Client: A loop tyrosine stands out at this site, with several binder side chains gathered around it. The target is a family 2 glycosyl transferase from Flavobacteriaceae.

Target: MKTGIIIIFHNNEKEMDTDYFIEQIQQTRNLELCLVNNDSKDNTYGLLRDVKDECDNVSVVNVRKFKSDMAAVKAGARYMFSEFDLKHLGYVSTNMLNIKYHGLNGLIEVITENQDAILNYKIKTLKKKQTLFQSLFSLLDYLKKIRENNTFINVQYQRNL

Starting binder: SEKEFFELLAQIMDFIKRKFPDMSNEDSAAFLKVFAKAVFGYDISLEEFKRKLEAVGVKTSDN

Co-folded model of the target and the binder:
């Protein structure tokens, strides 16, 4: 079983330690990351591609016109649902992670160092009950509601095979 | 259960406080809320999140 996490980037070149990020991601298990470049004007997109090139569980989606965080999430979600059979798909924007909270590196480090506890909880929850995770963050249901409202998001998928 | 979930979050909070000792209790709770949303899709108000953390023994305010 796999968990997907979408991370939204916009102008994060100065805040990225790509070597550290790559090292942490390479230690993860059962985690698929979708790095969405939301029309960055610096070298953020280049750094995200560098991460993808070194990590088997990373995908990069490029959005060429700046969008809201939710629109960028939809772009990542369309890619992730087309490529993976995911039980759960969450998201975070780097703009939600200010420097006071140790930013993106802090989030990835917490996930990496606690991944066995996270995985054990998810396995136990699946055997006992599915309602907590089914009711709160199904991006599939959210995307269906957005499509019913005729909202269109122009996106480019990035695939490096 | 939700209790088991918040006991897991308490374990992760202990890690956060050791790893990022510069974070106040309130800032650590806010960070953990972002983590819970990103990893588990669990998203409630910060005030309710802090109350549930305190119910499992996590201090979320600073003195």
């Amino acid at each position: 079983m796999k968990t997907g996490i979408i991370i939204i980037f916009h102008n994060n070149e100065k805040e990225m330690d790509t070597d550290y990020f790559i090292e942490q991601i390479q230690q993860t298990r059962n985690l698929e990351l979708c790095l969405v470049n939301n029309d960055s004007k610096d070298n953020t997109y280049g750094l995200l591609r560098d991460v993808k090139d070194e990590c088997d569980n990373v995908s990069v989606v490029n959005v060429r016109k700046f969008k809201s965080d939710m629109a960028a999430v939809k772009a990542g979600a369309r890619y992730m649902f087309s490529e993976f059979d995911l039980k759960h798909l969450g998201y975070v924007s780097t703009n939600m992670l200010n420097i006071k909270y140790h930013g993106l590196n802090g989030l990835i480090e917490v996930i990496t160092e606690n991944q066995d506890a996270i995985l054990n909880y998810k396995i136990k929850t699946l055997k006992k009950k599915q309602t907590l995770f089914q009711s709160l963050f199904s991006l599939l249901d959210y995307l269906k509601k957005i499509r019913e409202n005729n909202t269109f998001i122009n996106v480019q998928y990035q695939r490096n095979l | 259960s939700e209790k088991e979930f918040f006991e897991l979050l308490a374990q992760i909070m202990d890690f956060i406080k050791r790893k990022f000792p510069d974070m106040s209790n309130e800032d650590s709770a806010a960070f953990l809320k972002v983590f819970a949303k990103a990893v588990f899709g669990y998203d409630i108000s910060l005030e309710e999140f802090k109350r549930k953390l305190e119910a499992v023994g996590v201090k979320t305010s600073d003195n």

Consultant: That is target Y101, beside a helix carrying V110, I118 and Y121. Replacements are always in the binder, and the partners they touch are the target's. All structures and binding outcomes here are predictions, with no measurements behind them.

Client: Binder A38 grazes Y91 and V92, while F40 rests on I118, Y121 and K122. Is the A38L, F40Y variant a weaker or stronger partner?

Consultant: Weaker, the prediction says, with no reliable pose. Leucine may crowd its neighbours, or the added hydroxyl may be awkward to bury.

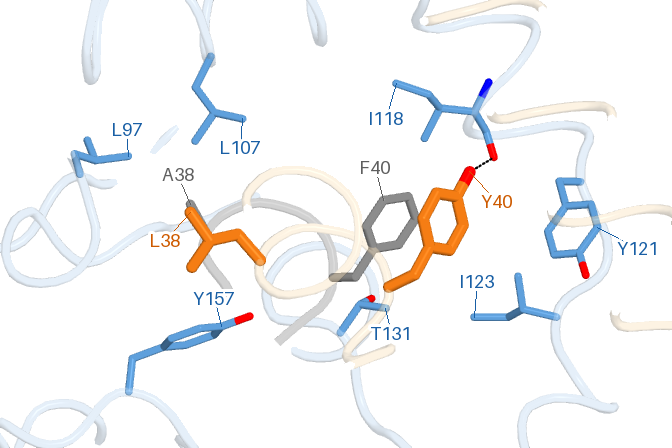
F40Y and A38L near target L107, I118 and Y121, with old side chains gray, new ones orange and target residues blue. In every panel, a dashed line is a polar contact in that particular model; the text goes by what most predictions agree on, which may be fewer bonds.

Client: F20 touches H102 and G106, M23 touches Y101 and H102, and K37 skims M96. Do F20V, M23Q and K37G push affinity up or down?

Consultant: Down, as modelled, and the placement is uncertain. The binder's loop may lose nonpolar contact, and glycine could loosen its second helix.

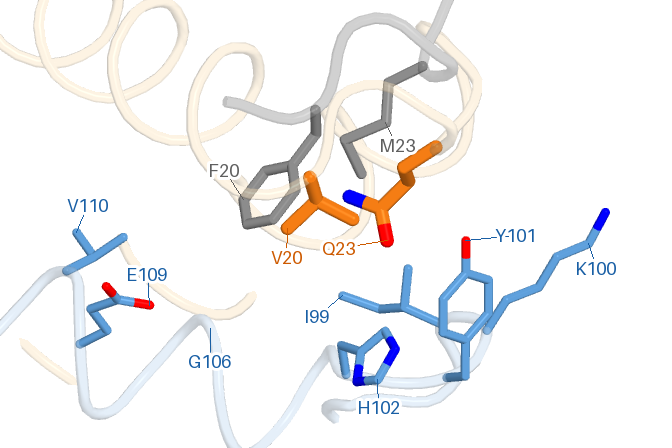
M23Q and F20V near target Y101, H102 and G106.

Client: F5 leans on Y121, and A38 is close to V92. Would F5R with A38I hurt the binder's grip?

Consultant: Yes, predicted binding weakens. No clear pose emerges, so lost aromatic packing and crowding by isoleucine are only possibilities.

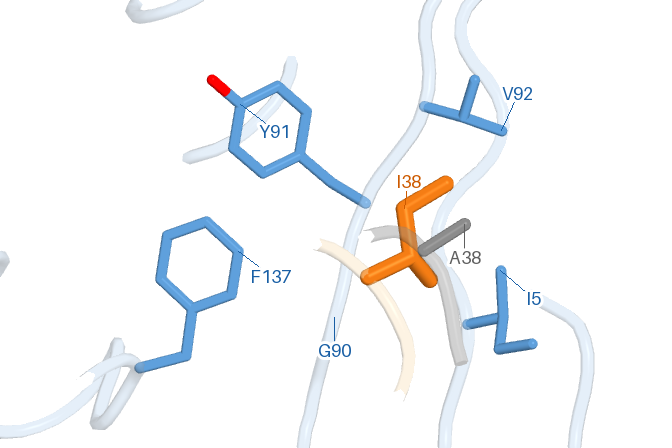
A38I, overlaid on the earlier pose, near target Y91 and V92.

Client: F15 lies against V110 and E113, and D22 hydrogen-bonds to H102. Any penalty from F15T with D22Y?

Consultant: Yes, a computed penalty, with the geometry unresolved. Threonine may be too short to cover V110, though D22Y could also contribute.

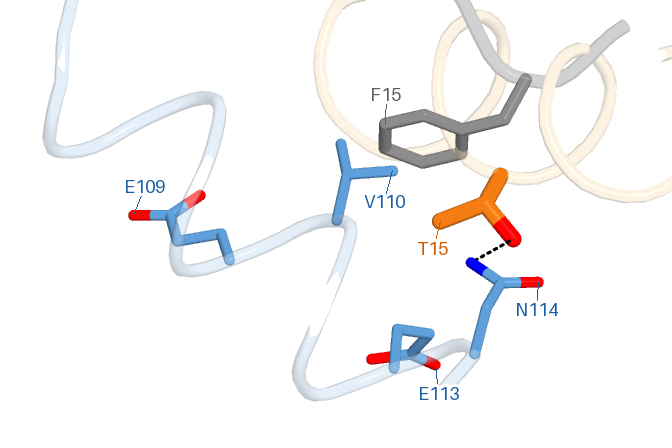
F15T near target V110, E113 and N114.

Client: D22 bonds to H102, D27 pairs with K100 and touches Y101, and F35 contacts L107, V110, I111 and I118. Should D22G, D27V and F35I leave binding intact or change it?

Consultant: The expected change is for the worse. There is no dependable pose, but removing a salt bridge and shrinking a hydrophobic anchor could both cost.

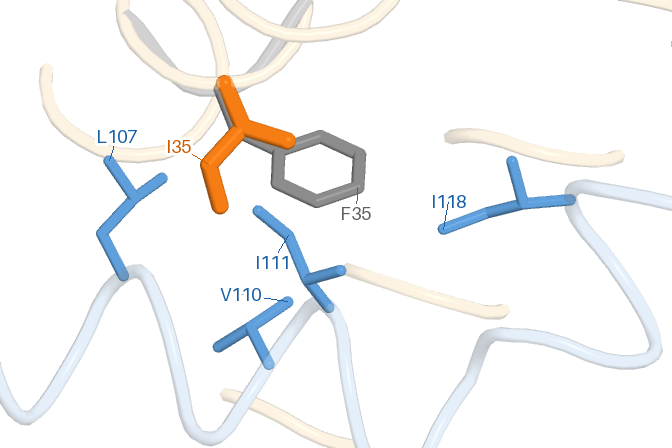
F35I, overlaid on the earlier pose, among target L107, V110, I111 and I118.

Client: L8 meets A117 and Y121, F20 meets H102 and G106, and Y42 meets L132. Do L8F, F20V and Y42L make a weaker or stronger partner?

Consultant: A weaker one is predicted, without a settled arrangement. Losing two aromatic rings from the loops may matter, but the three effects cannot be separated.

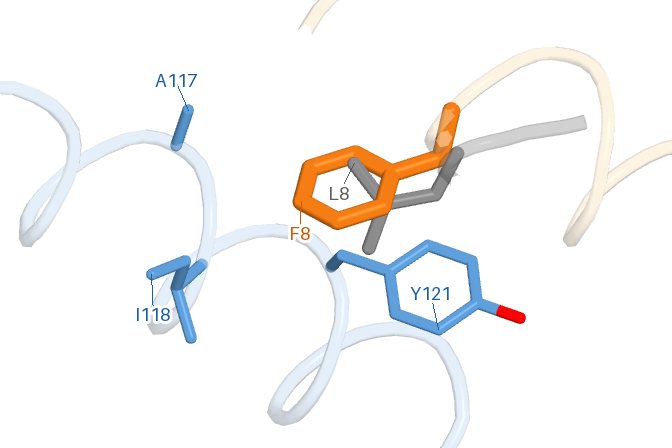
L8F near target A117, I118 and Y121.

Client: F31 spans Y101, G106 and V110, and L8 sits by A117 and Y121. Your opinion on L8W with F31V: affinity up or down?

Consultant: Down, by the prediction, with no trustworthy contacts. Valine probably cannot bridge the target's loop and helix, and tryptophan may be oversized.

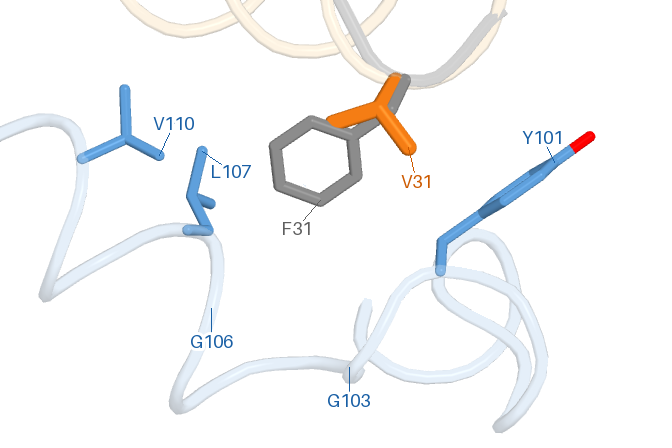
F31V, overlaid on the earlier pose, near target Y101, G106 and V110.

Client: F15 covers V110 and E113, and F20 covers H102 and G106. Would F15M with F20Y hurt the grip?

Consultant: Yes, modelled binding weakens. Both replacements are chemically mild, and the pose is too uncertain to explain the loss.

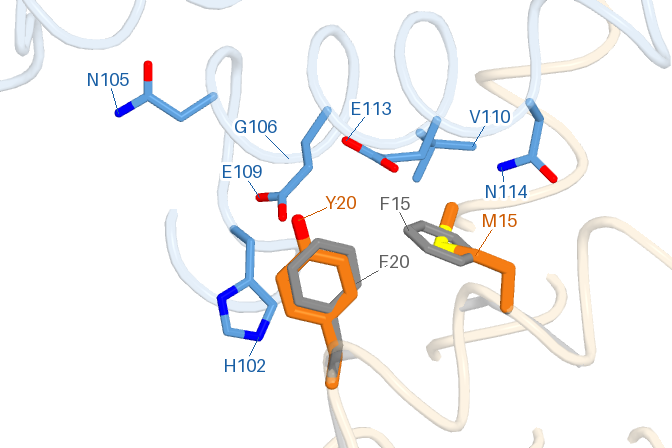
F20Y and F15M, overlaid on the earlier pose, near target H102, G106 and V110.

Client: I16 brushes V110, K37 brushes M96, and F40 sits on I118, Y121 and K122. Any penalty from I16N, K37R and F40M?

Consultant: Yes, a penalty is predicted, and the binder finds no definite position. Asparagine may disturb its hydrophobic face, or methionine may cover less than the ring does.

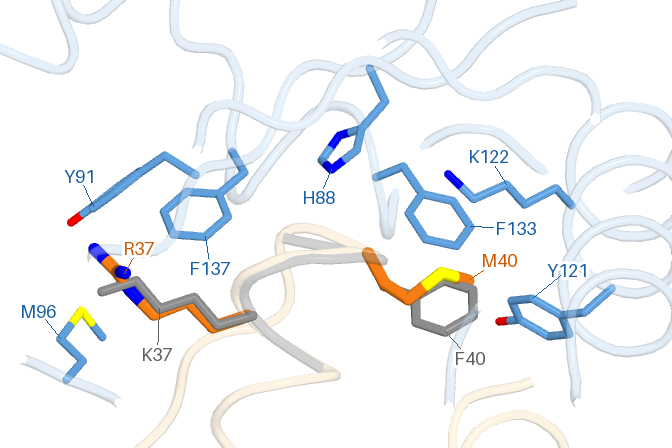
F40M and K37R, overlaid on the earlier pose, near target M96, Y121 and K122.

Client: L8 contacts A117 and Y121, and F15 contacts V110 and E113. Should I expect L8F with F15H to leave binding intact or change it?

Consultant: Change it for the better, as computed, making this the best design so far. F8 keeps both partners and adds I118, which binder F40 gives up. H15 retains its packing and hydrogen-bonds to E113 and N114, while binder K19 gains a salt bridge to E113 and F20 reaches V110. A polar ring plausibly suits this border between greasy and polar surface, though neither replacement is isolated. Both carry forward.

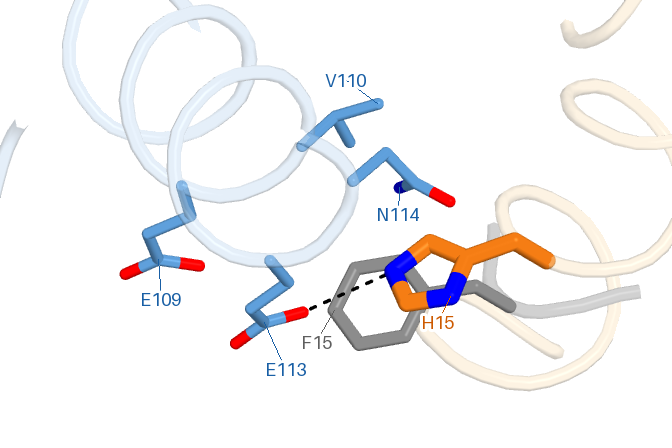
F15H near target V110, E113 and N114.

Client: In that design, S1 grazes Y121, and F20 touches H102, G106 and V110. Is the S1T, F20T variant weaker or stronger?

Consultant: Far weaker in the prediction, with no credible pose. Since S1 makes so little contact, I suspect the missing ring at 20.

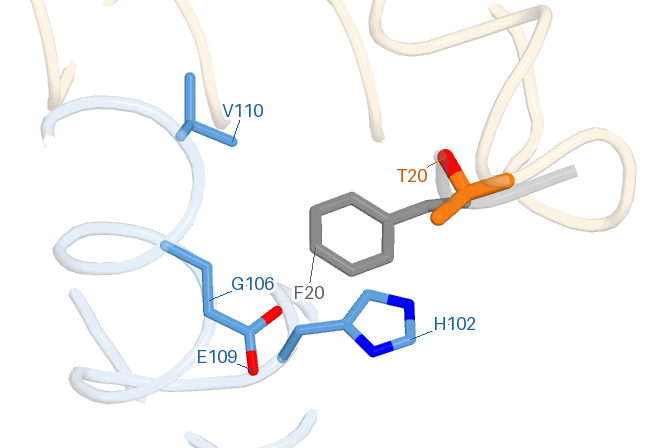
F20T, overlaid on the earlier pose, near target H102, G106 and V110.

Client: S1 and K37 only skim Y121 and M96 respectively, and D22 bonds to H102. Do S1M, D22S and K37M move affinity up or down?

Consultant: Predicted affinity goes up sharply, so all three join the best design so far. M37 nestles against Y91 and M96 and forms a backbone-to-backbone hydrogen bond with Y91. M1 just brushes Y121 and Q130, and S22 has no lasting partner. Elsewhere in the binder, D43 bonds to Y91, E4 pairs with K128, M23 leaves H102, and F20 shifts from G106 and V110 to Y101. An uncharged chain at 37 may let the binder settle against the target's strand, but the gain belongs to the trio.

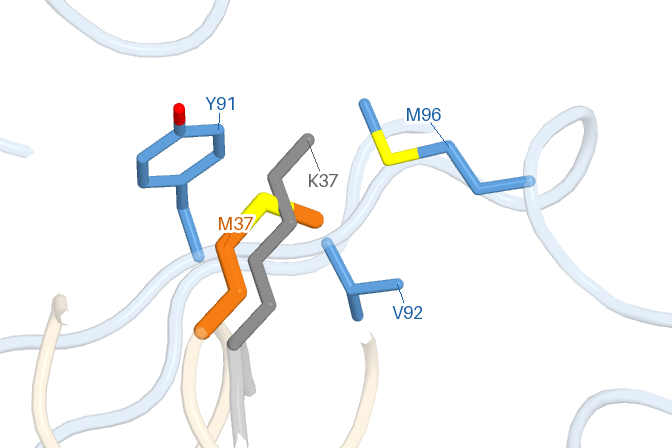
K37M near target Y91, V92 and M96.

Client: F31 still spans Y101, G106 and V110, and D43 now bonds to Y91. Would F31I with D43Y hurt the grip?

Consultant: Yes, it is expected to weaken greatly. I31 holds no steady contact. Y43 lies against Y91 and bonds to its backbone, but binder M37 loses its packing there, and K19 comes off V110. The new contacts apparently cannot make up for these losses.

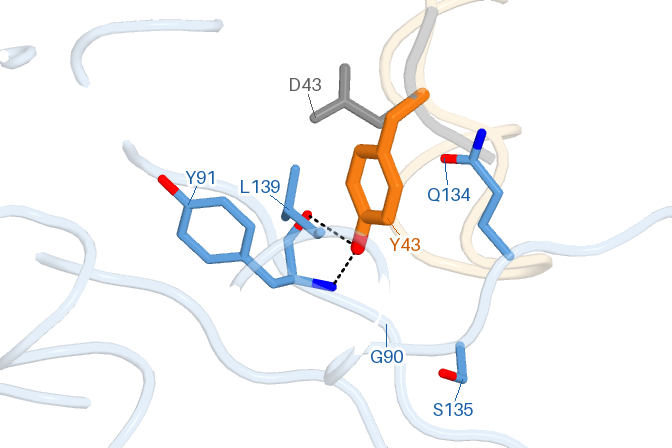
D43Y near target G90, Y91 and S135.

Client: F5 rests on Y121 and F133, and I12 on N114. Any penalty from F5R with I12K?

Consultant: Yes, a large modelled penalty, and the docking is unclear. Two positive charges probably suit this packing face poorly.

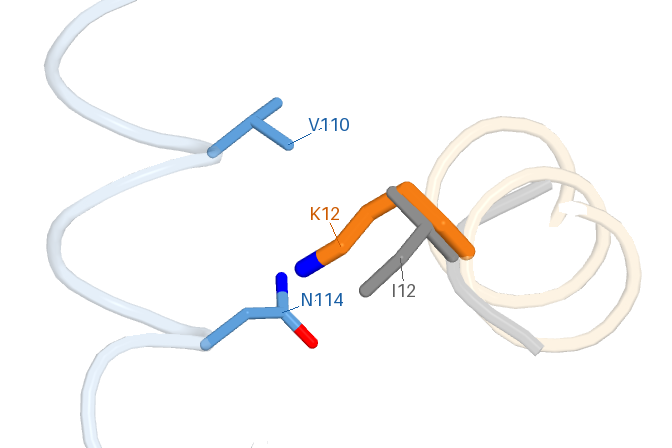
I12K, overlaid on the earlier pose, near target V110 and N114.

Client: F20 touches Y101 and H102; V34 grazes V92, M96, L97 and L107; F35 covers L107, V110, I111 and I118. Should F20H, V34Y and F35I leave binding intact or change it?

Consultant: Computed binding becomes much worse, with no firm placement. Tyrosine may not fit at 34, and isoleucine may underfill 35. F20H could contribute too.

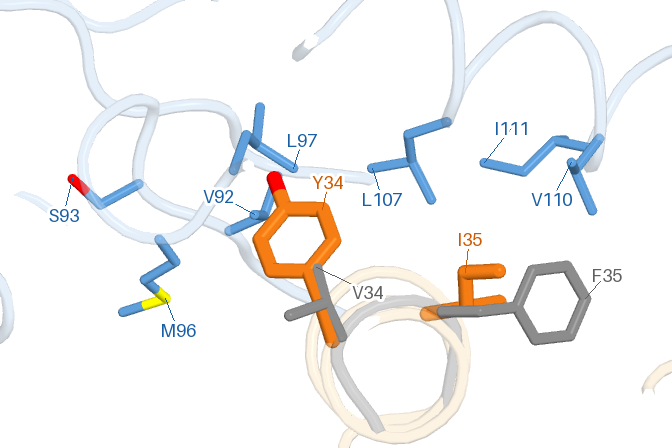
V34Y and F35I, overlaid on the earlier pose, near target M96, L97, L107 and I111.

Client: K19 pairs with E109 and E113, F20 meets Y101 and H102, and A38 now sits against V92. Is the K19N, F20Q, A38W variant weaker or stronger?

Consultant: Far weaker, as predicted. Without a convincing pose, I can only suspect the lost salt bridges, the missing loop ring and tryptophan's bulk.

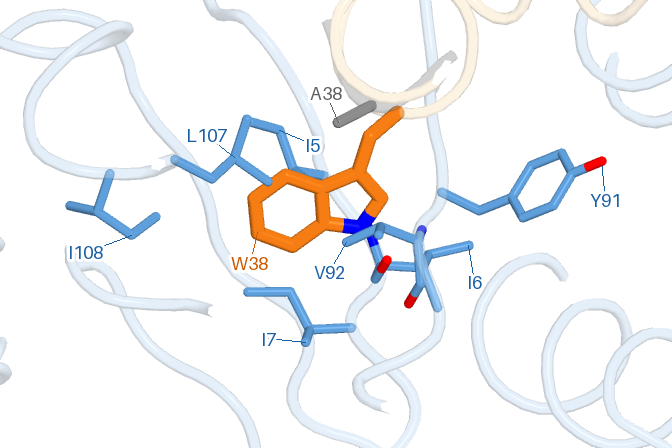
A38W, overlaid on the earlier pose, near target I5, Y91, V92 and L107.

Client: Which design is best overall?

Consultant: The one carrying S1M, L8F, F15H, D22S and K37M, predicted to bind far better than the start: MEKEFFEFLAQIMDHIKRKFPSMSNEDSAAFLKVFAMAVFGYDISLEEFKRKLEAVGVKTSDN

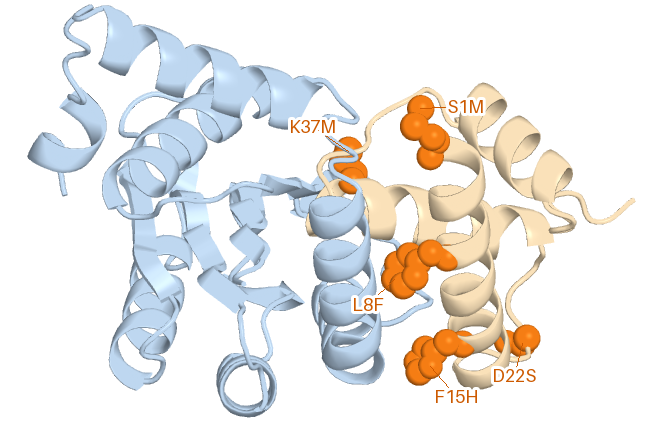
The final complex, with the target pale blue, the binder pale orange and side chains that differ from the start as orange spheres.

Client: What does this target want from a binder?

Consultant: The predictions favor a broad nonpolar face: binder F31 and F35 around target V110, F5, F8 and F40 around Y121, and F20 and M23 against Y101. They also favor methionine at 37 beside Y91 and M96, and a small residue at 38. At the edges they favor matched polar groups, with binder H15 bonding to E113, K19 to E109 and E113, D27 to K100, E4 to K128, and D43 to Y91.

They disfavor variants that replace those phenylalanines, put positive charges at 5 and 12, or enlarge 34 or 38. Every variant combines replacements, so each single-position preference remains an inference.